Changing a minibinder against a viral tail protein

We start with an 80-residue minibinder that lays its fourth strand alongside a strand of its target and rests its second helix against the neighboring side chains. The target is a tail protein from a viral metagenome, possibly a single domain of it.

Target sequence: MDINMISESVSKGTYNPKPSQCDTDGVTLTRTPKMKSATFVGDGTLTPTASKKIKITGFQYSVSGLGNILQTLVVSFTTSTIKILYVLYNNMAIGDGYGDSLSGLNLEGDVDETVTVNITNGAFSLVLYYEEL

Starting design: DNITAEDVARIIRRVFGNLSDDATLTVEASDGMIDAVLTDDGRVYRSHIDPEKGRIVAYVEDDEDSDEMIRVAEEIVAAL

In silico complex, binder last:
Amino acid sequence: MDINMISESVSKGTYNPKPSQCDTDGVTLTRTPKMKSATFVGDGTLTPTASKKIKITGFQYSVSGLGNILQTLVVSFTTSTIKILYVLYNNMAIGDGYGDSLSGLNLEGDVDETVTVNITNGAFSLVLYYEEL
Amino acid sequence: DNITAEDVARIIRRVFGNLSDDATLTVEASDGMIDAVLTDDGRVYRSHIDPEKGRIVAYVEDDEDSDEMIRVAEEIVAAL
């Protein structure tokens, strides 16, 4: 399963790296108009629109800076403290990365609950893909 | 290259000790990677292990499993 379904996304910049300049859009607005993304280069939070929930549907990261042994990337729902993604490295190289679709899991926070990204002992570039419900 | 799918399965079973009789755990080694899926009564844990890089990526669906996910990850990386 490839989380890189980017060429199929025609959402209005919400799910957008645009590695393909394909103008043949047989599936306009109808695919997933609510798909969104957020990019992190360090610790941060993702805040839903008021009165919405966040459902995490995918991620992609790369190692952007070396650090100490046991470099970690943690994604969690902030209030409930549910840790939904945990990346741990013992033997790092810049440019290593991983990504996956998480839409088959029900990774959904509470109304107004933020998502927290915590990075320890190094640096990651992370994109989270999500929907607001 | 010391860690095997059986080693990973043993760690997961020990850490996730509160499994029902209907729980399933699948751990497969393929192409230098080890992939694990634990399903128990609607609870899901998944991990993808690259022993060469000393890397694990893990996710859980249920908040009760967050600590187990982290402990498994730490034990696996320590065994690499």
């Amino acid at each position: 399963m490839d989380i890189n379904m980017i060429s199929e996304s025609v959402s209005k910049g919400t799910y957008n790296p645009k590695p393909s300049q394909c103008d043949t859009d047989g599936v306009t607005l109808t695919r997933t108009p609510k798909m969104k993304s957020a990019t992190f280069v360090g610790d941060g939070t993702l805040t839903p629109t008021a009165s919405k929930k966040i459902k995490i549907t995918g991620f992609q990261y790369s190692v952007s800076g070396l650090g100490n042994i046991l470099q970690t990337l943690v994604v969690s729902f902030t209030t409930s403290t549910i840790k939904i993604l945990y990346v741990l490295y013992n033997n790092m190289a810049i440019g290593d990365g991983y990504g996956d679709s998480l839409s088959g899991l029900n990774l959904e926070g509470d109304v107004d609950e933020t998502v927290t990204v915590n990075i320890t002992n190094g640096a990651f570039s992370l994109v989270l893909y999500y929907e607001e419900l | 290259d010391n860690i095997t799918a059986e080693d990973v399965a043993r760690i997961i079973r020990r850490v996730f000790g509160n499994l029902s009789d209907d729980a399933t755990l699948t751990v497969e080694a393929s192409d230098g990677m080890i992939d694990a899926v634990l399903t128990d009564d609607g609870r899901v844990y998944r991990s993808h292990i690259d022993p060469e890089k000393g890397r694990i990526v893990a996710y859980v669906e249920d908040d009760e499993d967050s600590d187990e996910m982290i402990r498994v990850a730490e034990e696996i990386v320590a065994a690499l």

Nothing here is measured: the structures are predicted, and each outcome comes from comparing how their interfaces score.

The binder's Gly54, Ile56 and Ala58 make backbone hydrogen bonds with the target's Asn90, Leu88 and Tyr86. Binder Val57 sits among target Phe59, Tyr61, Val87 and Tyr98, while binder Tyr59 reaches target Phe59, Asp100, Leu102 and Leu105. The helix covers target Lys83, Tyr86 and Leu88. Each design is made from the best so far, which we call the baseline, and compared with it.

1. We begin with A58W, M69S and V77Y, and predicted binding is sharply reduced. The binder can no longer be placed reliably. In the baseline, its Ala58 and Met69 meet target Tyr86, and its Val77 lies against target Leu88 and Asn90. Two new rings may overcrowd this seam, though no single change can be blamed.

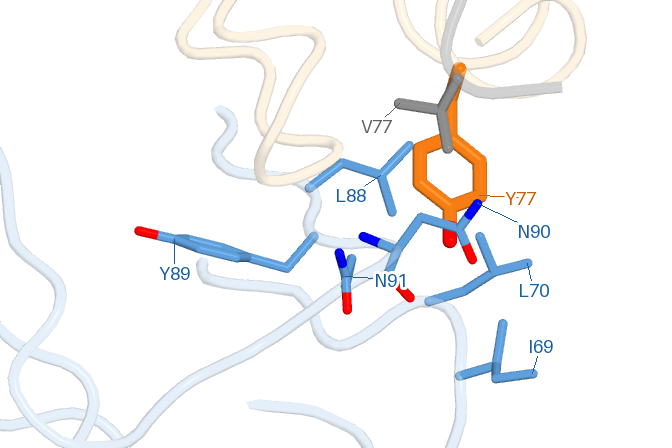
V77Y is overlaid on the earlier pose near target Leu70, Leu88 and Asn90, with the old side chain gray, the new one orange and target residues blue. Each close-up shows one of several predicted models, with close polar atoms joined by dashes; the text counts only contacts that most of the models share.

2. With R14E and V60A, predicted affinity is higher. Binder position 14 has no lasting target contact, and position 60 only grazes target Lys83, Ile84 and Leu107, before and after. Elsewhere, binder His48 gains a hydrogen bond to target Tyr98, and binder Arg55 a salt bridge to target Asp96, so the benefit may be indirect. Both changes enter the baseline.

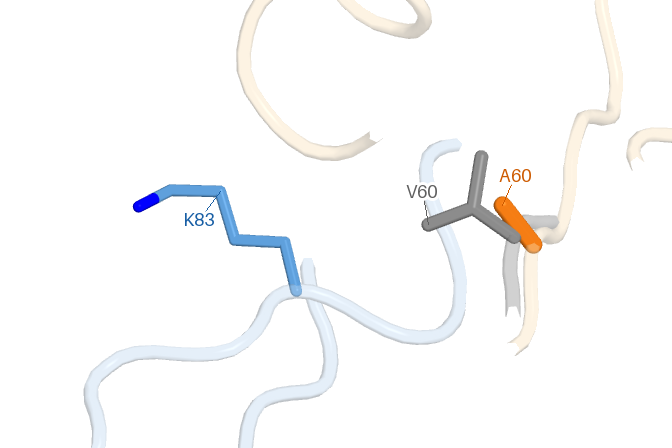
V60A is shown beside target Lys83.

3. K53A, V57F and L80M bring a large predicted loss. Binder position 53 gives up its salt bridge to target Asp96 and its backbone bond to Asn91. The new Phe57 leaves the valine's aromatic pocket for target Leu85 and Leu102, and the binder shifts, suggesting that the ring does not fit. Binder position 80 stays peripheral.

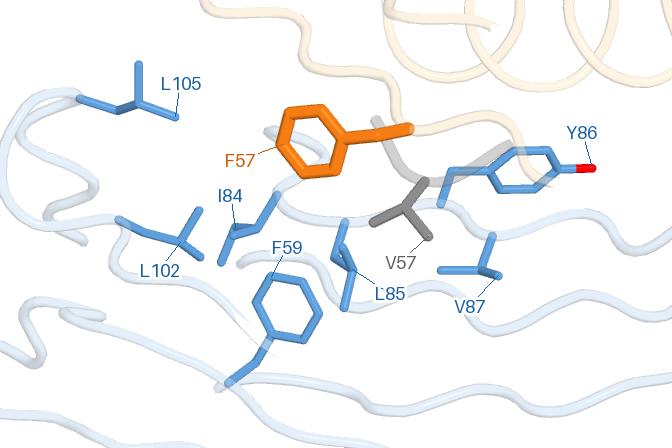
V57F is shown with target Phe59, Leu85, Val87 and Leu102.

4. The design with H48Y, E52D and E61L is inferior by the score. Binder Tyr48 still touches target Tyr98 but lacks the histidine's hydrogen bond. Binder Leu61 trades a hydrogen bond to the backbone of target Asn106 for contact with Leu107, while E52D alters little. The lost polar bonds plausibly outweigh the added packing.

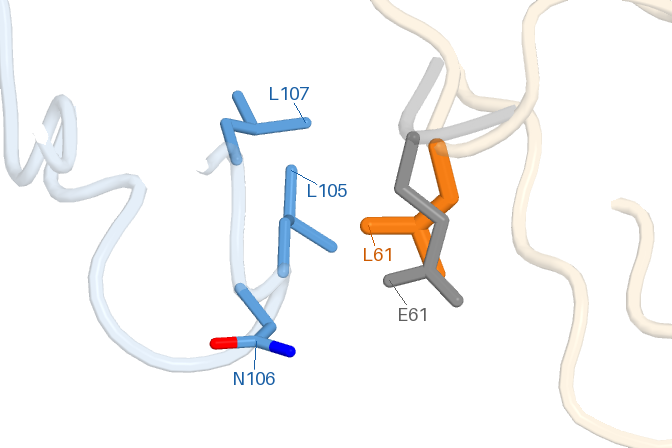
E61L appears beside target Leu105, Asn106 and Leu107.

5. M69L, A73N and E74I are predicted to destabilize the complex severely, leaving no dependable binding arrangement. All three original helix residues lie near target Tyr86, although Glu74 only skims it. A polar asparagine may sit poorly where alanine meets that ring, but we have no new contacts to check.

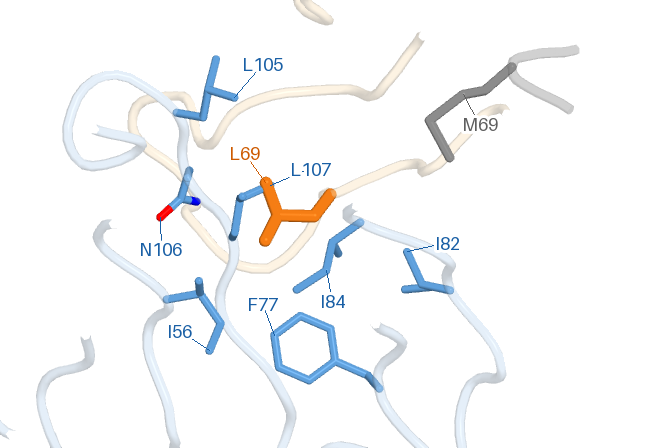
M69L is overlaid on the earlier pose, with target Phe77, Ile82, Ile84 and Leu107.

6. Next come K53Q, A58T and L80I, and predicted affinity is much lower. Binder Gln53 offers target Asp96 a hydrogen bond in place of a salt bridge, and Arg55 loses its own bridge as the binder moves. Binder Thr58 adds contact with target Tyr86, while Ile80 makes no lasting contact. Weaker charge pairing and crowding along the strand are both possible causes.

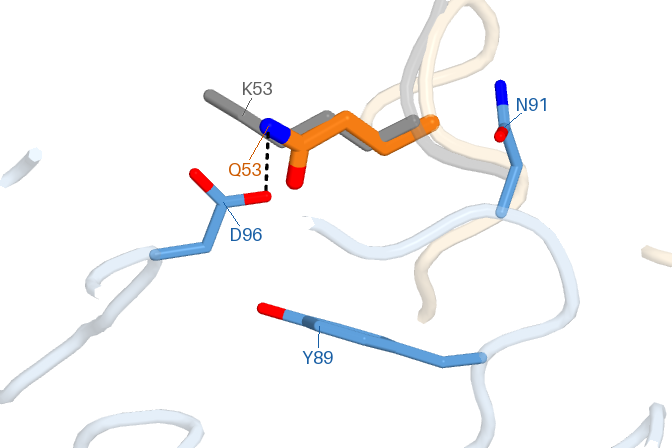
K53Q is shown with target Tyr89, Asn91 and Asp96.

7. For I70K and E74T, predicted binding is greatly reduced. Binder Lys70 keeps the isoleucine's contact with target Tyr86 but loses Lys83, perhaps because like charges repel. Binder Thr74 only brushes target Leu88, and the salt bridge from binder Arg55 to target Asp96 disappears.

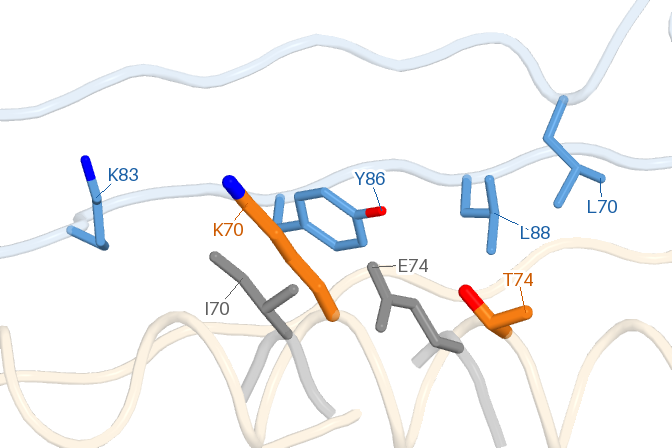
I70K and E74T appear with target Lys83, Tyr86 and Leu88.

8. V57M, Y59I and I70D make a design that is far inferior by the score. Binder Met57 exchanges target Tyr61 for Leu85. Binder Ile59 keeps only target Leu102 from the tyrosine's broad footprint. Binder Asp70 gains a salt bridge to target Lys83, but the bonds from binder His48 and Arg55 to target Tyr98 and Asp96 break. One new charge pair does not rescue the combination.

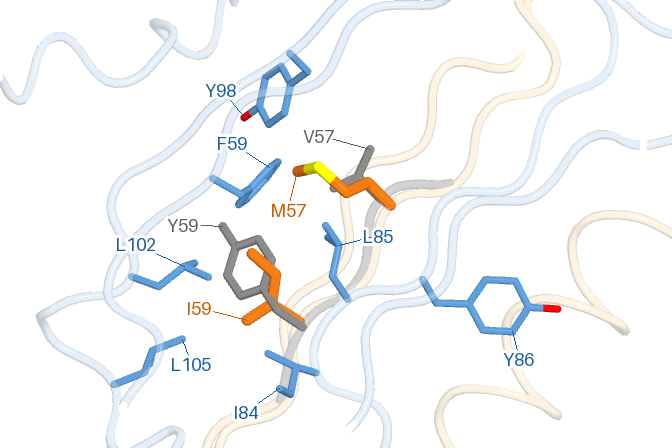
V57M and Y59I are shown near target Phe59, Leu85, Tyr98 and Leu102, with the old binder overlaid on the new pose.

9. Pairing K53R with A73Y gives a large predicted loss. Binder Arg53 preserves the lysine's contacts, so suspicion falls on Tyr73. It reaches target Leu88 as well as Tyr86, but binder Tyr59 loses target Leu85 and binder Val77 loses target Asn90. The ring may act as a wedge under the helix.

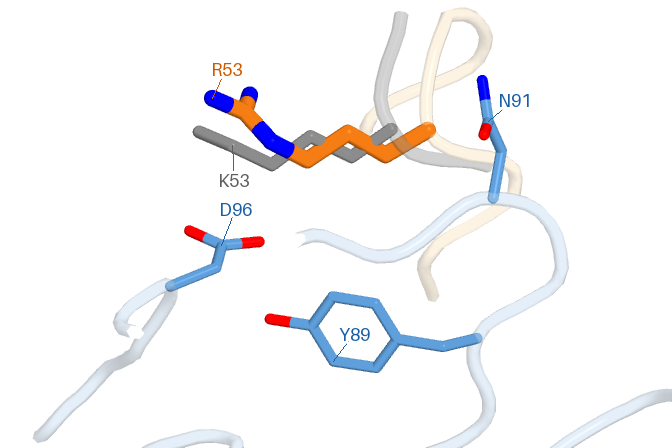
K53R appears beside target Tyr89, Asn91 and Asp96.

10. With K53Q and Y59F, predicted affinity is far lower. Binder Gln53 loses the bonds to target Asn91 and Asp96. The binder's new Phe59 keeps the hydrophobic contacts but, lacking a hydroxyl, cannot bond to target Asp100. The binder shifts, possibly because polar anchors at two separate sites go together.

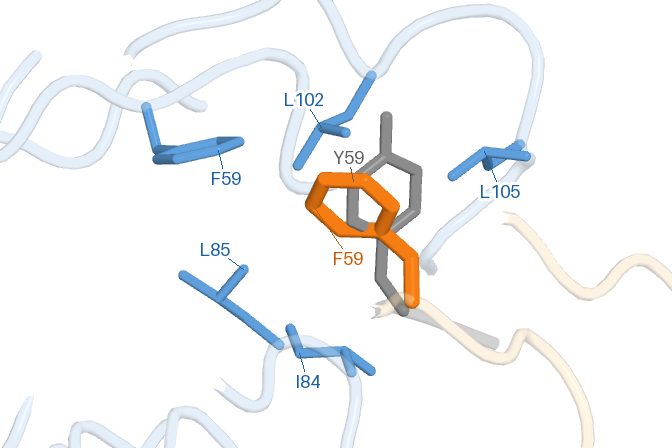
Y59F is shown among target Phe59, Leu85, Leu102 and Leu105, with the old binder overlaid on the new pose.

11. Y59I, E61Y and V77I are predicted to stabilize the complex. Binder Tyr61 reaches a hydrophobic patch of target Phe77, Ile82, Ile84 and Leu107, and bonds to the backbone of Glu108 instead of Asn106. That probably offsets the smaller footprint of binder Ile59. Binder Arg46 now pairs with target Asp100, and binder Ile77 keeps the valine's contacts. The gain comes despite lost hydrogen bonds to target Tyr98 and Asn91, so those are dispensable here. We carry all three changes forward.

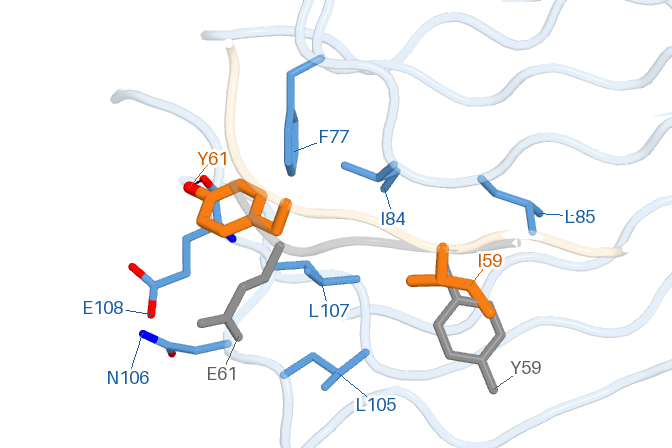
Y59I and E61Y appear with target Phe77, Ile84, Leu107 and Glu108.

12. After I56V and A58M, predicted binding is reduced. Both backbone bonds survive, but the shorter binder Val56 stops packing against target Leu88. Binder Met58 leans on target Tyr86, while binder Val57 loses target Phe59 and Tyr61, and binder Arg46 loses its salt bridge. Extra bulk at position 58 may disturb how the strand sits.

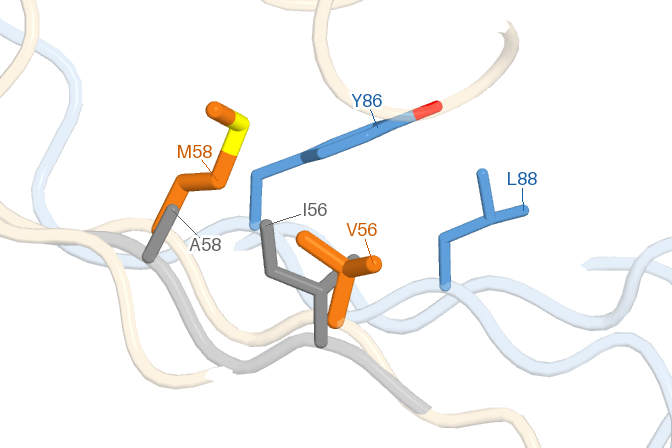
A58M and I56V are shown with target Tyr86 and Leu88.

13. I70V, E74F and L80A produce a heavy predicted loss, and the binder's placement becomes uncertain. Of the original residues, only Ile70 presses firmly on the target, at Lys83 and Tyr86. The contacts do not explain a loss this large.

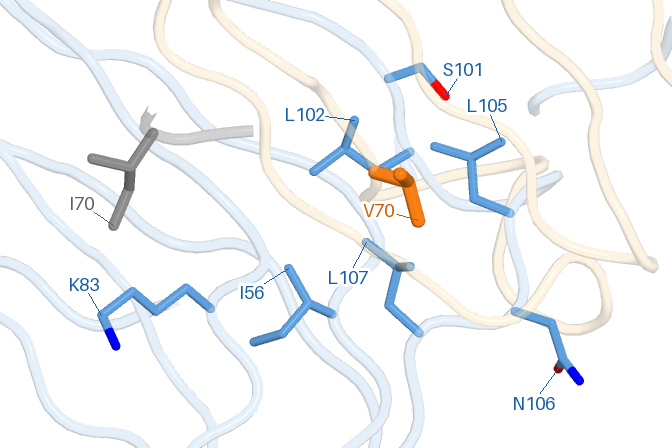
I70V is overlaid on the earlier pose, with target Lys83, Leu102 and Leu105.

14. Combining V57I, A58V and S66D lowers predicted affinity. Binder Asp66 adds a salt bridge to target Lys83, and binder Val58 keeps its backbone bond, but binder Ile57 loses target Phe59. Even modest enlargement along this strand may cost more than the charge pair returns.

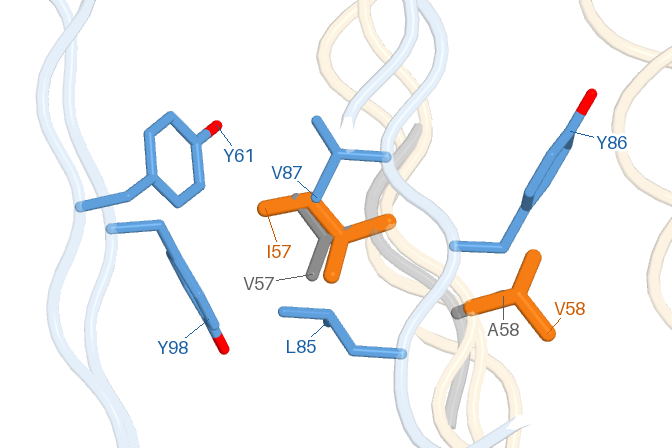
V57I and A58V are shown near target Tyr61, Tyr86, Val87 and Tyr98, with the old binder overlaid on the new pose.

15. G54D, R55L and L80F are predicted to destabilize the complex strongly. Binder Leu55 stays against target Tyr89 but cannot make the arginine's bonds to Asp96 and Gly97. Binder Asp54 adds contact with target Asn90 and Asn91, while Phe80 finds no steady partner. The binder shifts, and its Tyr61 loses target Phe77. A more negative segment probably suits the target's acidic Asp96 poorly.

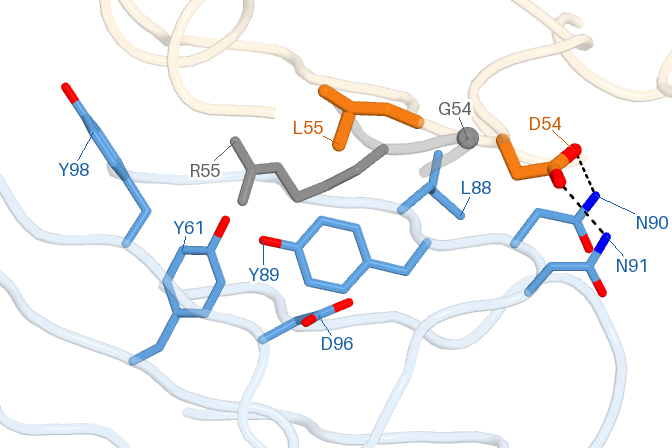
R55L and G54D appear with target Tyr89, Asn90, Asn91 and Asp96.

16. With S30R, Y61E and D62P, predicted binding is improved. Where binder Asp62 only grazes target Ile82, Pro62 takes over the whole patch of Phe77, Ile82, Ile84 and Leu107. The restored binder Glu61 bonds to the backbone of target Asn106 again, so the loop now supplies both interactions, and proline may also stiffen it. Binder Asp67 gains a salt bridge to target Lys83, while Arg30 has no lasting target contact. All three changes join the baseline.

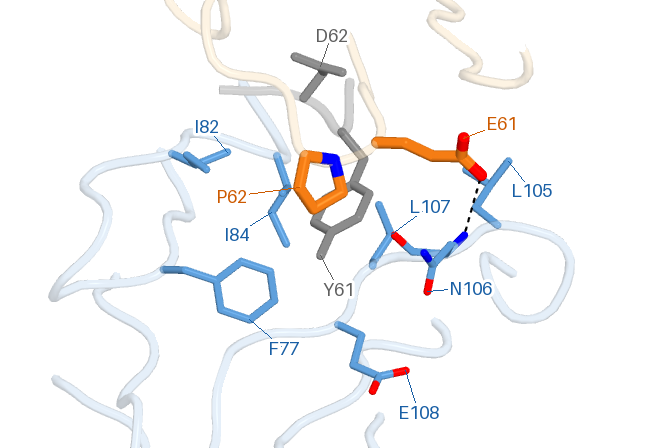
Y61E and D62P are shown with target Phe77, Ile82, Ile84, Asn106 and Leu107.

17. I56V, E64I and I70S leave predicted binding essentially unchanged. Binder Val56 loses its packing against target Leu88, Val57 loses part of its pocket, and position 64 stays out of contact. In return, binder Ser70 and Glu74 form hydrogen bonds to target Lys83 and Tyr86, respectively. Gains and losses seem to cancel, and the baseline stays.

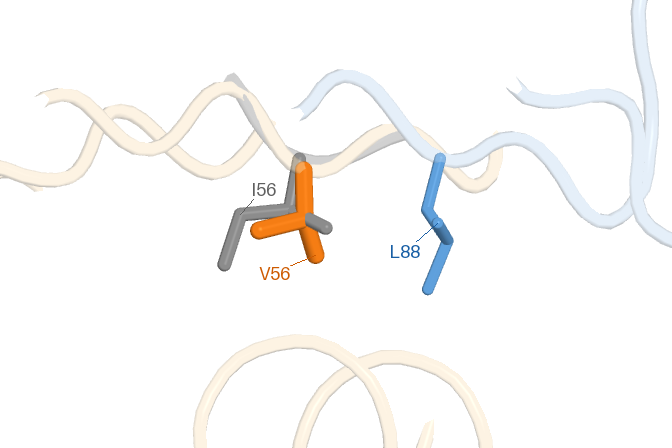
I56V appears beside target Leu88.

The best overall is design 16, far superior to the start by the score and with a confidently predicted interface. It carries R14E, S30R, Y59I, V60A, D62P and V77I.

Final design: DNITAEDVARIIREVFGNLSDDATLTVEARDGMIDAVLTDDGRVYRSHIDPEKGRIVAIAEPDEDSDEMIRVAEEIIAAL

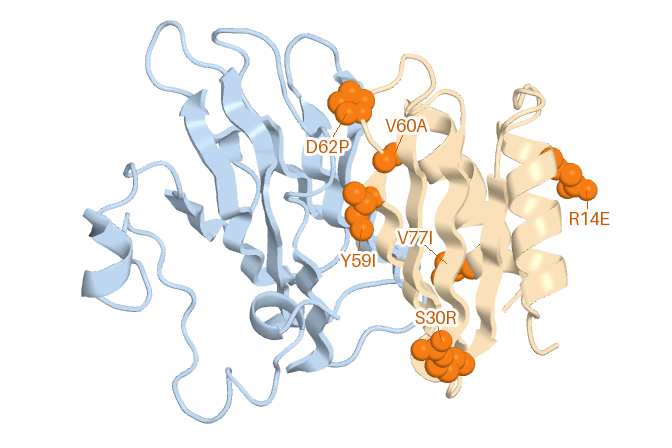
The whole final complex is shown with the target pale blue, the binder pale orange and the side chains that differ from the start as orange spheres.

So what does this target want? Because the changes come in groups, the preferences at single positions are inferences. The predictions favor a binder strand paired through its backbone at positions 54, 56, 58 and 60, with valine at 57 in the aromatic pocket and a small alanine at 58. They favor hydrophobic side chains at 59 and 77, against target Leu102 and Leu88. They also favor covering the patch around target Phe77 and Ile84, best done here by binder Pro62 beside a hydrogen-bonding Glu61.

Around that core, the predictions favor complementary charges: binder Lys53 and Arg55 at target Asp96, binder Arg46 at target Asp100, and binder Asp67 at target Lys83. They disfavor larger side chains at binder positions 57, 58 and 73, loss of positive charge at 53 or 55, and lysine at 70, where isoleucine serves and serine can be tolerated.